The target is an MmcQ/YjbR family DNA-binding protein from Actinomycetes, possibly just one domain of it. Its site is mostly helical, with charged side chains surrounding a hydrophobic patch. All structures and binding outcomes here come from computational prediction rather than measurement.

Target sequence: MATTEDIRRWAMALPEVGETSHFRFHVPVFQVRGRTFLGMGRDETTAVFCIDEQEANDAAAEDPAVFEAVRRPDARRSFLGLQVRLADVDDERVRELVERAWRQQAPKRLTR

Starting antibody Fv: VH: QVQLQQSGPDVVRPGVSVKISCKGSGYTFTSRSIHWVKQSHAKSLEWIGVIYPGRGNTKYNQKFKGKAAITVDKSSSTAYLELARLTSEDSAIYYCASRKFFSPFDYWGQGTSVTVSS VL: DIVLTQSPATLSVTPGDSVSLSCRASQTILFNLHWYQQKSHESPRLLIKYADYLASGIPSRFSGSGSGTDFTLSINSVETEDFGMYFCQQNLFYPATFGAGTKLELK

The predicted pose of the binder on its target:
């Protein structure tokens, strides 16, 4: 099971990644050039990955017990990210999600 | 545990269609996607597309749009690949393969040989 | 599409030799590189996932390394059951793509 420390290690190894904390819950949030690509859930048993919306919808359709496509609570319900239950996903898949999220949010010059 | 059983070989004439089946067992059918892969006699492997059995949505390699159609019958835990307007270039072994999202293909069917001859 | 270039096309070896197979991607695919073995008349079998994770049930003489564009599959002390085709594959970008394969054969 991937821990917050595992996720931090994988995220911080990527180009131009910084860590901050959620203003309300003080859990780790990871950004690339100021754009959030990944944040830990309140109790750090889940994480939200800012990947492609269609990929998130497909993942949630495949395994809704593990994956949830989350949206903002506003009237337009804009896509926020893919919520993942970390206990139910092997480490290598979580690492892949960290990297996909970084690639999704990183400036084009960093993704070659 | 996870098993993918494909239909037997087909020898067909040019211009007709063929439909290959892939029956999944040993797991919850909707918990994994089903992918189709073509292996030509030159041993190259080409990804054709995917179906997500829960919602039935698909995604295709652009190269196979108009050639391939992927469907699923959840009640029989079976996915299908239909190939249209066959030519000799469609002669190949066709595999179904299964994976969880964001994973490699850890389970493969035994393959279905399609031979297009005049 | 992402092109995966495998080299060499054929490796002829004696059991007991150690070998390395190369896979190069046309652009970075980070760690999204998987290796499959295909023996004669069989389906592909997953060997290595995410560049360096050994798949379940695969002997420890197999290992993977690399990231970005350059990847290596290593076999330490080849055994007779290891002869066959080896393919690399990525699915970070649609469509998923495979290399053309390296044939490992008896010298």
């Amino acid at each position: 099971m991937a821990t917050t420390e595992d996720i931090r290690r994988w995220a911080m190894a990527l180009p131009e990644v910084g860590e901050t904390s959620h203003f309300r819950f003080h859990v780790p949030v990871f950004q690339v050039r100021g754009r959030t690509f990944l944040g830990m859930g309140r109790d750090e048993t889940t994480a939200v990955f800012c990947i492609d919306e269609q990929e998130a919808n497909d993942a949630a359709a495949e395994d809704p017990a593990v994956f949830e496509a989350v949206r903002r609570p506003d009237a337009r319900r804009s896509f926020l990210g893919l919520q993942v239950r970390l206990a139910d996903v092997d480490d290598e898949r979580v690492r892949e999600l960290v990297e996909r999220a970084w690639r999704q949010q990183a400036p084009k010059r960093l993704t070659r | 545990q996870v098993q993918l059983q494909q239909s037997g070989p087909d020898v067909v004439r040019p211009g007709v269609s063929v439909k290959i089946s892939c029956k999944g067992s040993g797991y919850t059918f909707t918990s994994r996607s089903i992918h189709w892969v073509k292996q030509s006699h030159a041993k190259s492997l080409e990804w054709i597309g995917v179906i997500y059995p829960g919602r039935g949505n698909t995604k295709y390699n652009q190269k196979f749009k108009g050639k391939a159609a992927i469907t699923v019958d959840k009640s029989s835990s079976t996915a299908y690949l239909e190939l249209a307007r066959l030519t000799s270039e469609d002669s190949a072994i066709y595999y179904c393969a299964s994976r969880k999202f964001f994973s490699p293909f850890d389970y493969w069917g035994q393959g279905t040989s399609v031979t297009v001859s005049s | 599409d992402i092109v995966l270039t495998q080299s060499p096309a054929t490796l002829s070896v004696t059991p007991g030799d150690s070998v390395s197979l190369s896979c190069r991607a046309s652009q970075t695919i980070l760690f999204n590189l998987h290796w499959y073995q295909q023996k004669s008349h069989e389906s592909p079998r997953l060997l290595i996932k995410y560049a360096d994770y050994l798949a379940s049930g695969i002997p420890s003489r197999f290992s993977g390394s690399g990231s970005g564009t350059d990847f290596t599959l290593s076999i330490n002390s080849v055994e007779t059951e290891d002869f066959g085709m080896y393919f690399c594959q990525q699915n970070l970008f649609y469509p998923a793509t495979f290399g053309a394969g390296t044939k490992l054969e008896l010298k």

H: and L: mark the binder's heavy and light chains, each numbered sequentially. Unprefixed residues belong to the target. Each variant is compared with the parent sequence, the best design so far.

Q: What follows from serine in place of H:Thr30, threonine in place of H:Arg32 and tyrosine in place of H:Phe102? The two CDR-H1 residues graze Glu62, while the CDR-H3 phenylalanine nestles among Ile51, Ala59, Phe67, Leu82, Leu97 and Arg100.

A: The predicted effect is negative, and no reliable binding mode emerges. Burying a hydroxyl in that hydrophobic pocket may be costly, though the substitutions cannot be separated.

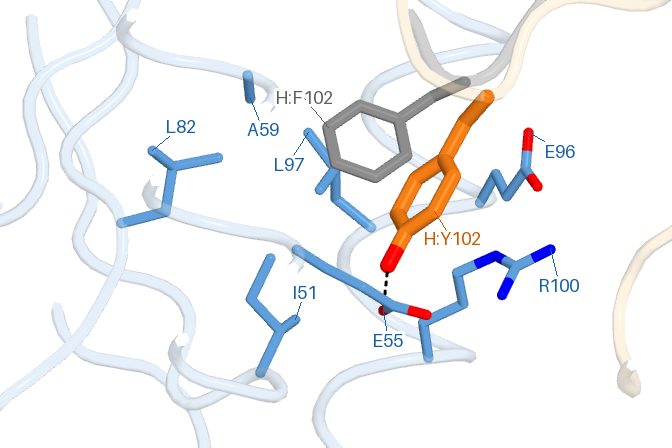
Tyrosine (orange) in place of H:Phe102 (gray), with target residues (blue) including Ile51, Leu82 and Leu97. Each close-up shows one of several predicted models, with close polar atoms joined by dashes; only those that persist from model to model count as bonds in the text.

Q: In CDR-L1, L:Leu30 rests against Glu99 and L:Asn32 hydrogen-bonds to Glu96. What about phenylalanine and tyrosine, respectively, in their place?

A: The pair is predicted to be very damaging, leaving the placement uncertain. Larger rings may crowd the target helix.

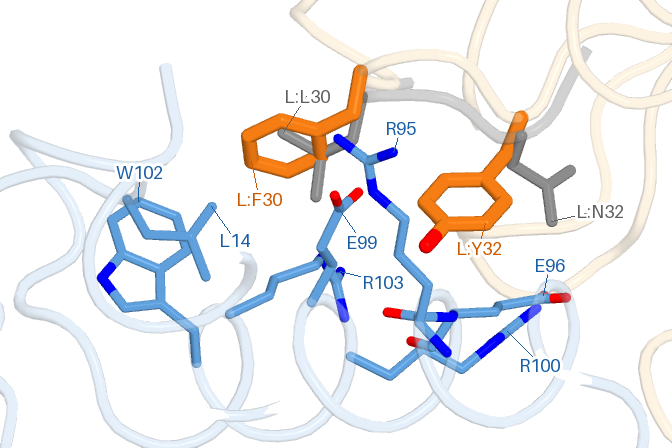
L:Phe30 and L:Tyr32 near Glu96, Glu99 and Trp102.

Q: In CDR-H2, H:Arg55 touches Ala61 and H:Asn57 hydrogen-bonds to Asp58. How does a variant fare with lysine and alanine there, respectively, plus arginine in place of the pocket-filling H:Phe102?

A: The modelled interface deteriorates sharply, with no dependable docking. Alanine cannot make that hydrogen bond, and arginine would bring charge into a greasy pocket beside Arg100.

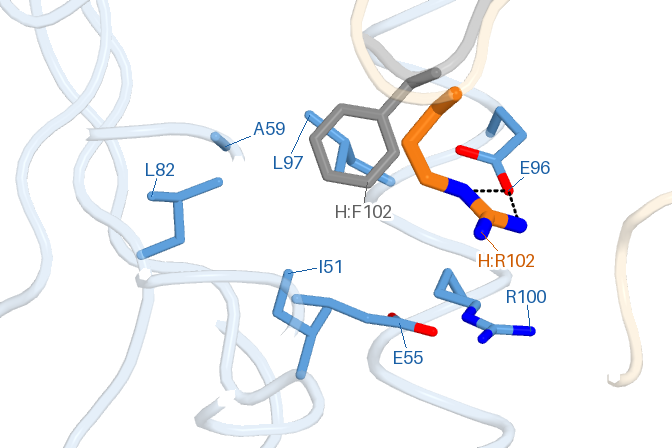
H:Arg102 with Ile51, Leu82, Leu97 and Arg100.

Q: Suppose histidine stands in place of H:Arg32, which skims Glu62, and tyrosine in place of L:Asn32, the partner of Glu96?

A: This is predicted to be very harmful, and the binding geometry is unresolved. Both variants containing L:Tyr32 do badly, hinting at limited room there.

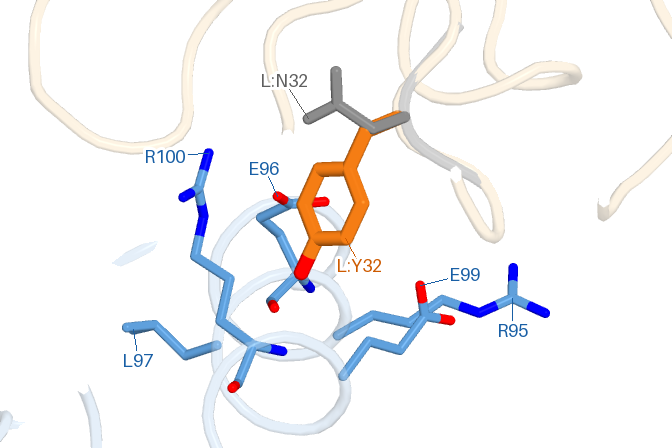
L:Tyr32 near Glu96 and Arg100, with the variant laid onto the earlier pose.

Q: What comes of glutamate in place of H:Ser33, a CDR-H1 residue brushing Glu62, with tryptophan in place of H:Phe102 in the pocket?

A: The predicted effect is strongly negative, without a trustworthy complex. Glutamate may repel Glu62, and tryptophan may be too large.

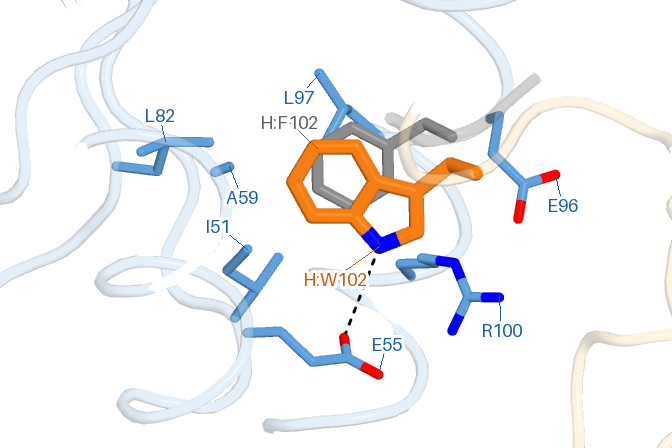
H:Trp102 with Ile51, Ala59, Leu82 and Leu97.

Q: H:Lys100 in CDR-H3 lies against Arg93, although both are positive. What does tyrosine in its place do?

A: Alone, it is predicted to be severely damaging, and the binder finds no convincing position. The contacts do not explain why relieving a like-charge pairing should hurt.

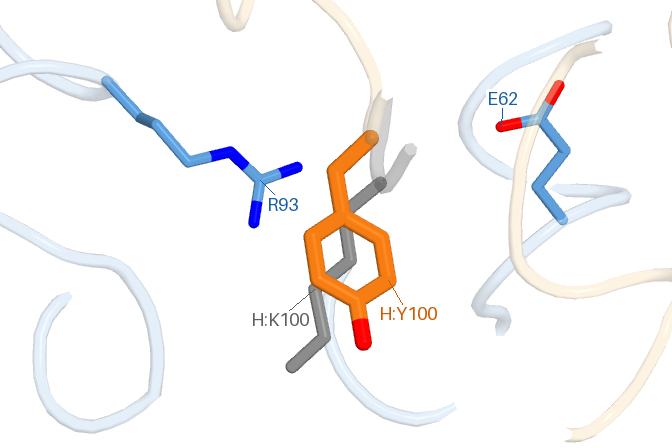
Tyrosine in place of H:Lys100, near Glu62 and Arg93.

Q: And the smaller asparagine in place of H:Lys100, beside Arg93?

A: Again the modelled interface deteriorates greatly, with no clear placement. Bulk alone cannot account for both results; a long, positive side chain may matter on this largely acidic surface.

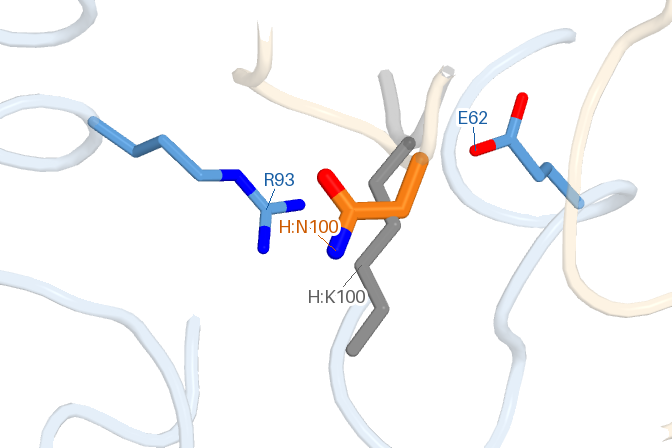
H:Asn100 near Glu62 and Arg93, with the variant laid onto the earlier pose.

Q: H:Gly54 in CDR-H2 has no consistent contact with the target. What happens with isoleucine in its place?

A: It is predicted to be advantageous and enters the parent sequence. Isoleucine leans on Ala61, probably adding hydrophobic contact where glycine offers no side chain. Elsewhere, L:Tyr50 gains a hydrogen bond to Glu96.

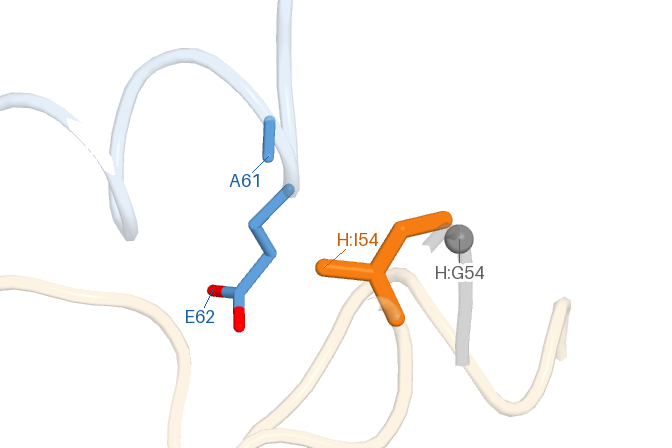
Isoleucine in place of H:Gly54, beside Ala61 and Glu62.

Q: H:Ser103 hydrogen-bonds to Arg93, framework residue L:Lys49 forms a salt bridge with Glu92, and L:Tyr53 in CDR-L2 also touches Glu92. What if leucine, valine and serine take their respective places?

A: The combination is predicted to be very harmful, and the docking becomes uncertain. Leucine and valine cannot supply those polar bonds, and serine offers less packing surface.

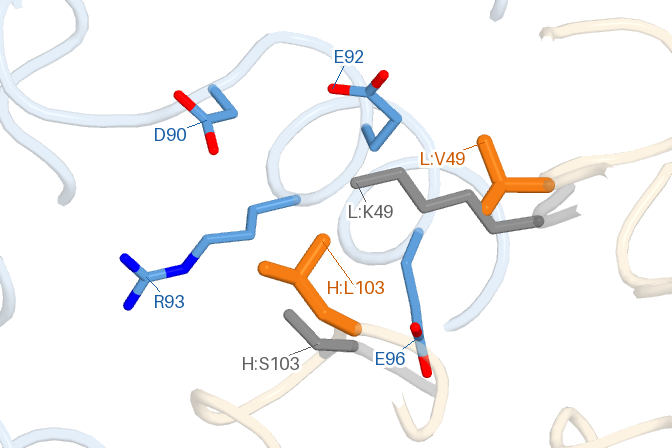
H:Leu103 and L:Val49 near Glu92 and Arg93.

Q: Consider serine in place of H:Phe102, which fills the pocket and also reaches Glu55 and Glu96, with tyrosine in place of L:Leu92, which meets Glu99, Arg100 and Arg103 from CDR-L3. What results?

A: A large negative effect is predicted, with no credible arrangement. Serine would presumably leave the pocket empty; the tyrosine's share is unknown.

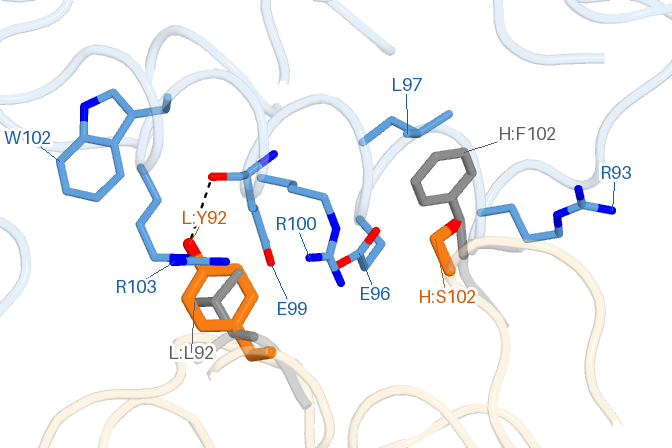
H:Ser102 and L:Tyr92 with Leu97, Arg100 and Arg103.

Q: What about lysine in place of H:Arg32, glutamate in place of L:Phe31 and tryptophan in place of L:Tyr53? The arginine grazes Glu62, the tyrosine touches Glu92, and the phenylalanine lies against Arg95 and Glu99, hydrogen-bonding to the latter through its backbone.

A: The modelled interface deteriorates badly, and the binder sits differently. H:Lys32 brushes Arg93, L:Glu31 has no lasting contact, and L:Trp53 lands on Glu99, Arg100 and Arg103. Repulsion between L:Glu31 and Glu99 could contribute to the move.

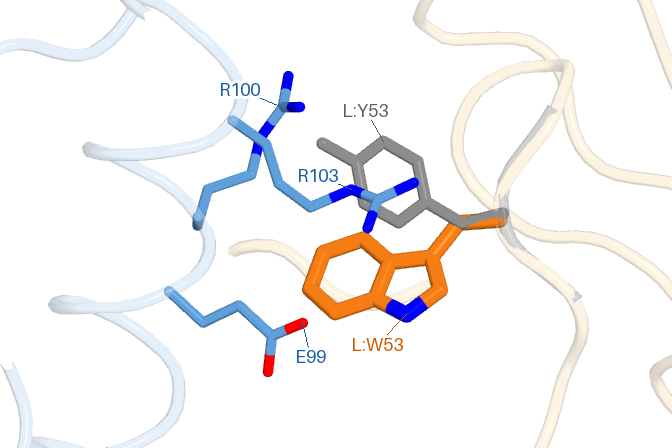
L:Trp53 with Glu99, Arg100 and Arg103, with the old binder laid onto the new pose.

Q: H:Tyr52 lightly touches Asp58 and Glu62, L:Asn32 now skims Glu96 and Glu99, and L:Asn91 makes a backbone hydrogen bond to Arg100. How do glycine, serine and histidine fare in their respective places?

A: Together they are predicted to be highly damaging, yielding no reliable complex. Light contacts explain little here, although losing the tyrosine ring might loosen CDR-H2.

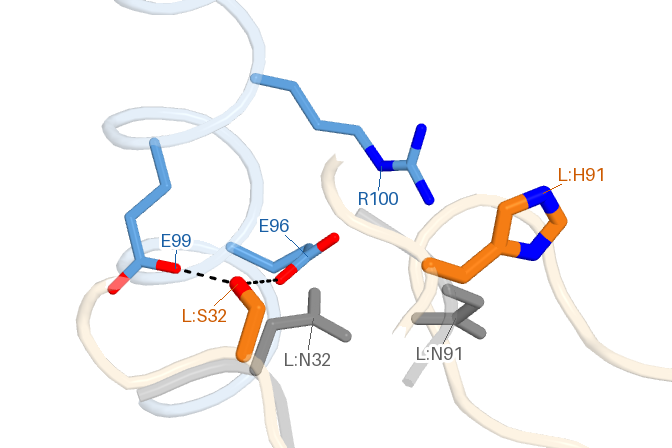
L:Ser32 and L:His91 near Glu96, Glu99 and Arg100.

Q: L:Phe93 in CDR-L3 presses against Arg103 and Thr111. What does alanine in its place do?

A: It is predicted to be harmful. Alanine hardly reaches Arg103, suggesting that the ring provides useful packing. L:Gln27 and L:Thr28 gain hydrogen bonds to Arg103, and L:Thr28 meets Thr111, but L:Gln27 loses its bond to the Thr111 backbone and H:Ile54 leaves Ala61.

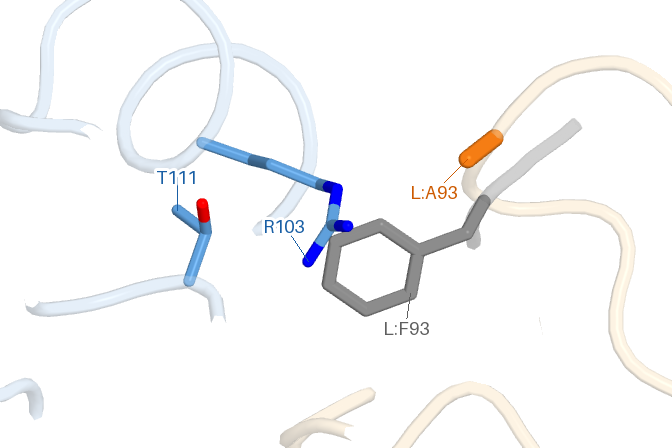
Alanine in place of L:Phe93, with Arg103 and Thr111.

Q: What follows from tyrosine in place of H:Phe102 in the pocket, leucine in place of L:Phe31 against Arg95 and Glu99, and asparagine in place of L:Tyr53 against Glu92?

A: The predicted effect is heavily negative, with the placement unresolved. A buried hydroxyl is again suspect, as is the loss of light-chain aromatic packing.

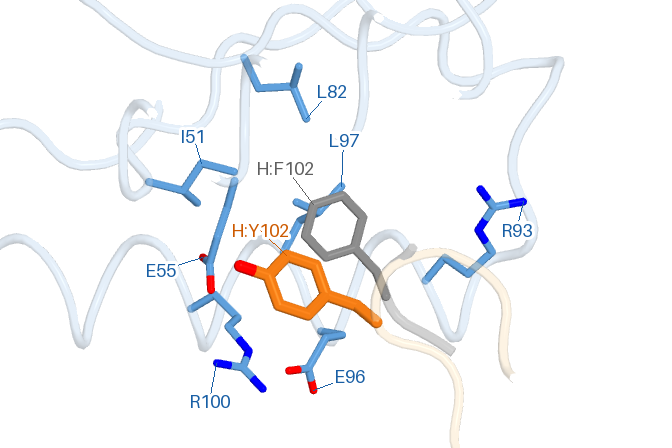
H:Tyr102 with Ile51, Leu82 and Leu97.

Q: H:Phe101 covers Glu55, Asp58, Ala59 and Glu62, with backbone hydrogen bonds to Glu62 and Arg93; L:Asn91 bonds through its backbone to Arg100. What of serine and leucine in their respective places?

A: The modelled interface improves greatly, and both join the parent sequence. The backbone bonds persist, while serine touches Ala59 and adds a hydrogen bond to Glu62. A hydroxyl plausibly suits this acidic stretch better than a ring, though leucine may share the credit.

Elsewhere, L:Thr28 gains a backbone bond to Arg103 and contact with Thr111. L:Gln27 loses its Thr111 bond, and H:Phe102 no longer reaches Glu55 or Glu96.

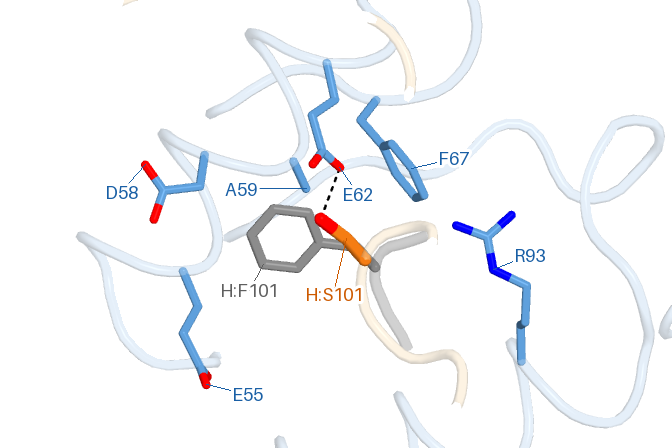
Serine in place of H:Phe101, near Ala59, Glu62 and Arg93.

Q: What comes of arginine in place of H:Lys100, histidine in place of L:Phe31 and threonine in place of L:Tyr94? The lysine touches Arg93, the phenylalanine meets Arg95 and Glu99, and the CDR-L3 tyrosine has no regular target contact.

A: The set is predicted to be very helpful and is carried forward. Histidine keeps the packing and backbone bond and adds a hydrogen bond to Glu99, a plausible source of improvement. Arginine stays against Arg93 despite their like charges, preserving a long, positive side chain. Threonine makes no stable contact, and L:Thr28 loses its Arg103 bond. No substitution's contribution is isolated.

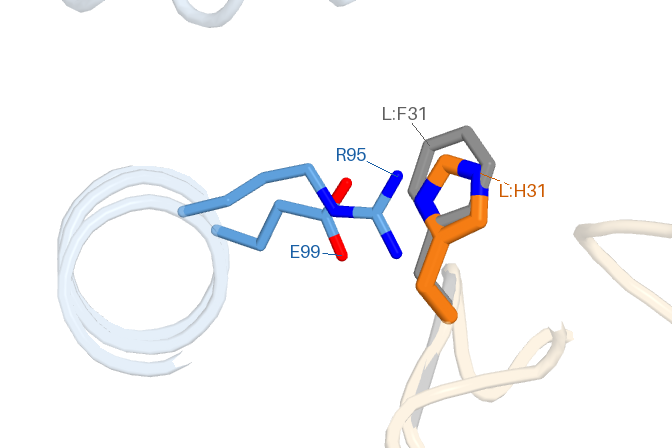
Histidine in place of L:Phe31, beside Arg95 and Glu99.

This variant is the best overall, with a confidently modelled interface predicted to be far better than the starting one. It carries H:Ile54, H:Arg100, H:Ser101, L:His31, L:Leu91 and L:Thr94.

Final sequence: VH: QVQLQQSGPDVVRPGVSVKISCKGSGYTFTSRSIHWVKQSHAKSLEWIGVIYPIRGNTKYNQKFKGKAAITVDKSSSTAYLELARLTSEDSAIYYCASRRSFSPFDYWGQGTSVTVSS VL: DIVLTQSPATLSVTPGDSVSLSCRASQTILHNLHWYQQKSHESPRLLIKYADYLASGIPSRFSGSGSGTDFTLSINSVETEDFGMYFCQQLLFTPATFGAGTKLELK

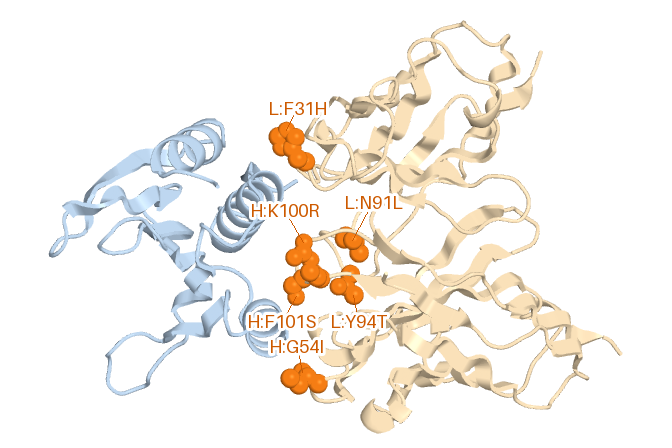
The final complex, with the target pale blue, the binder pale orange and side chains differing from the start as orange spheres.

For this target, the predictions favor H:Phe102 in the pocket lined by Ile51, Ala59, Phe67, Leu82 and Leu97. Every variant replacing it fares worse, though each has other substitutions too. Single substitutions support a hydrophobic side chain at H:54 against Ala61, a ring at L:93 against Arg103, and a long, positive residue at H:100 rather than tyrosine or asparagine.

Around the pocket, the favored design offers hydrogen-bond donors to the target's carboxylates: H:Asn57 to Asp58, H:Ser101 to Glu62, L:Asn32 to Glu96 and L:His31 to Glu99. It also keeps H:Ser103 bonded to Arg93, and salt bridges from L:Lys49 to Glu92 and L:Asp52 to Arg95. More tentatively, since these come from combined substitutions, the predictions discourage bulk at L:32, added negative charge beside Glu62 or Glu99, and stripping away the contacts with Glu92 and Arg93.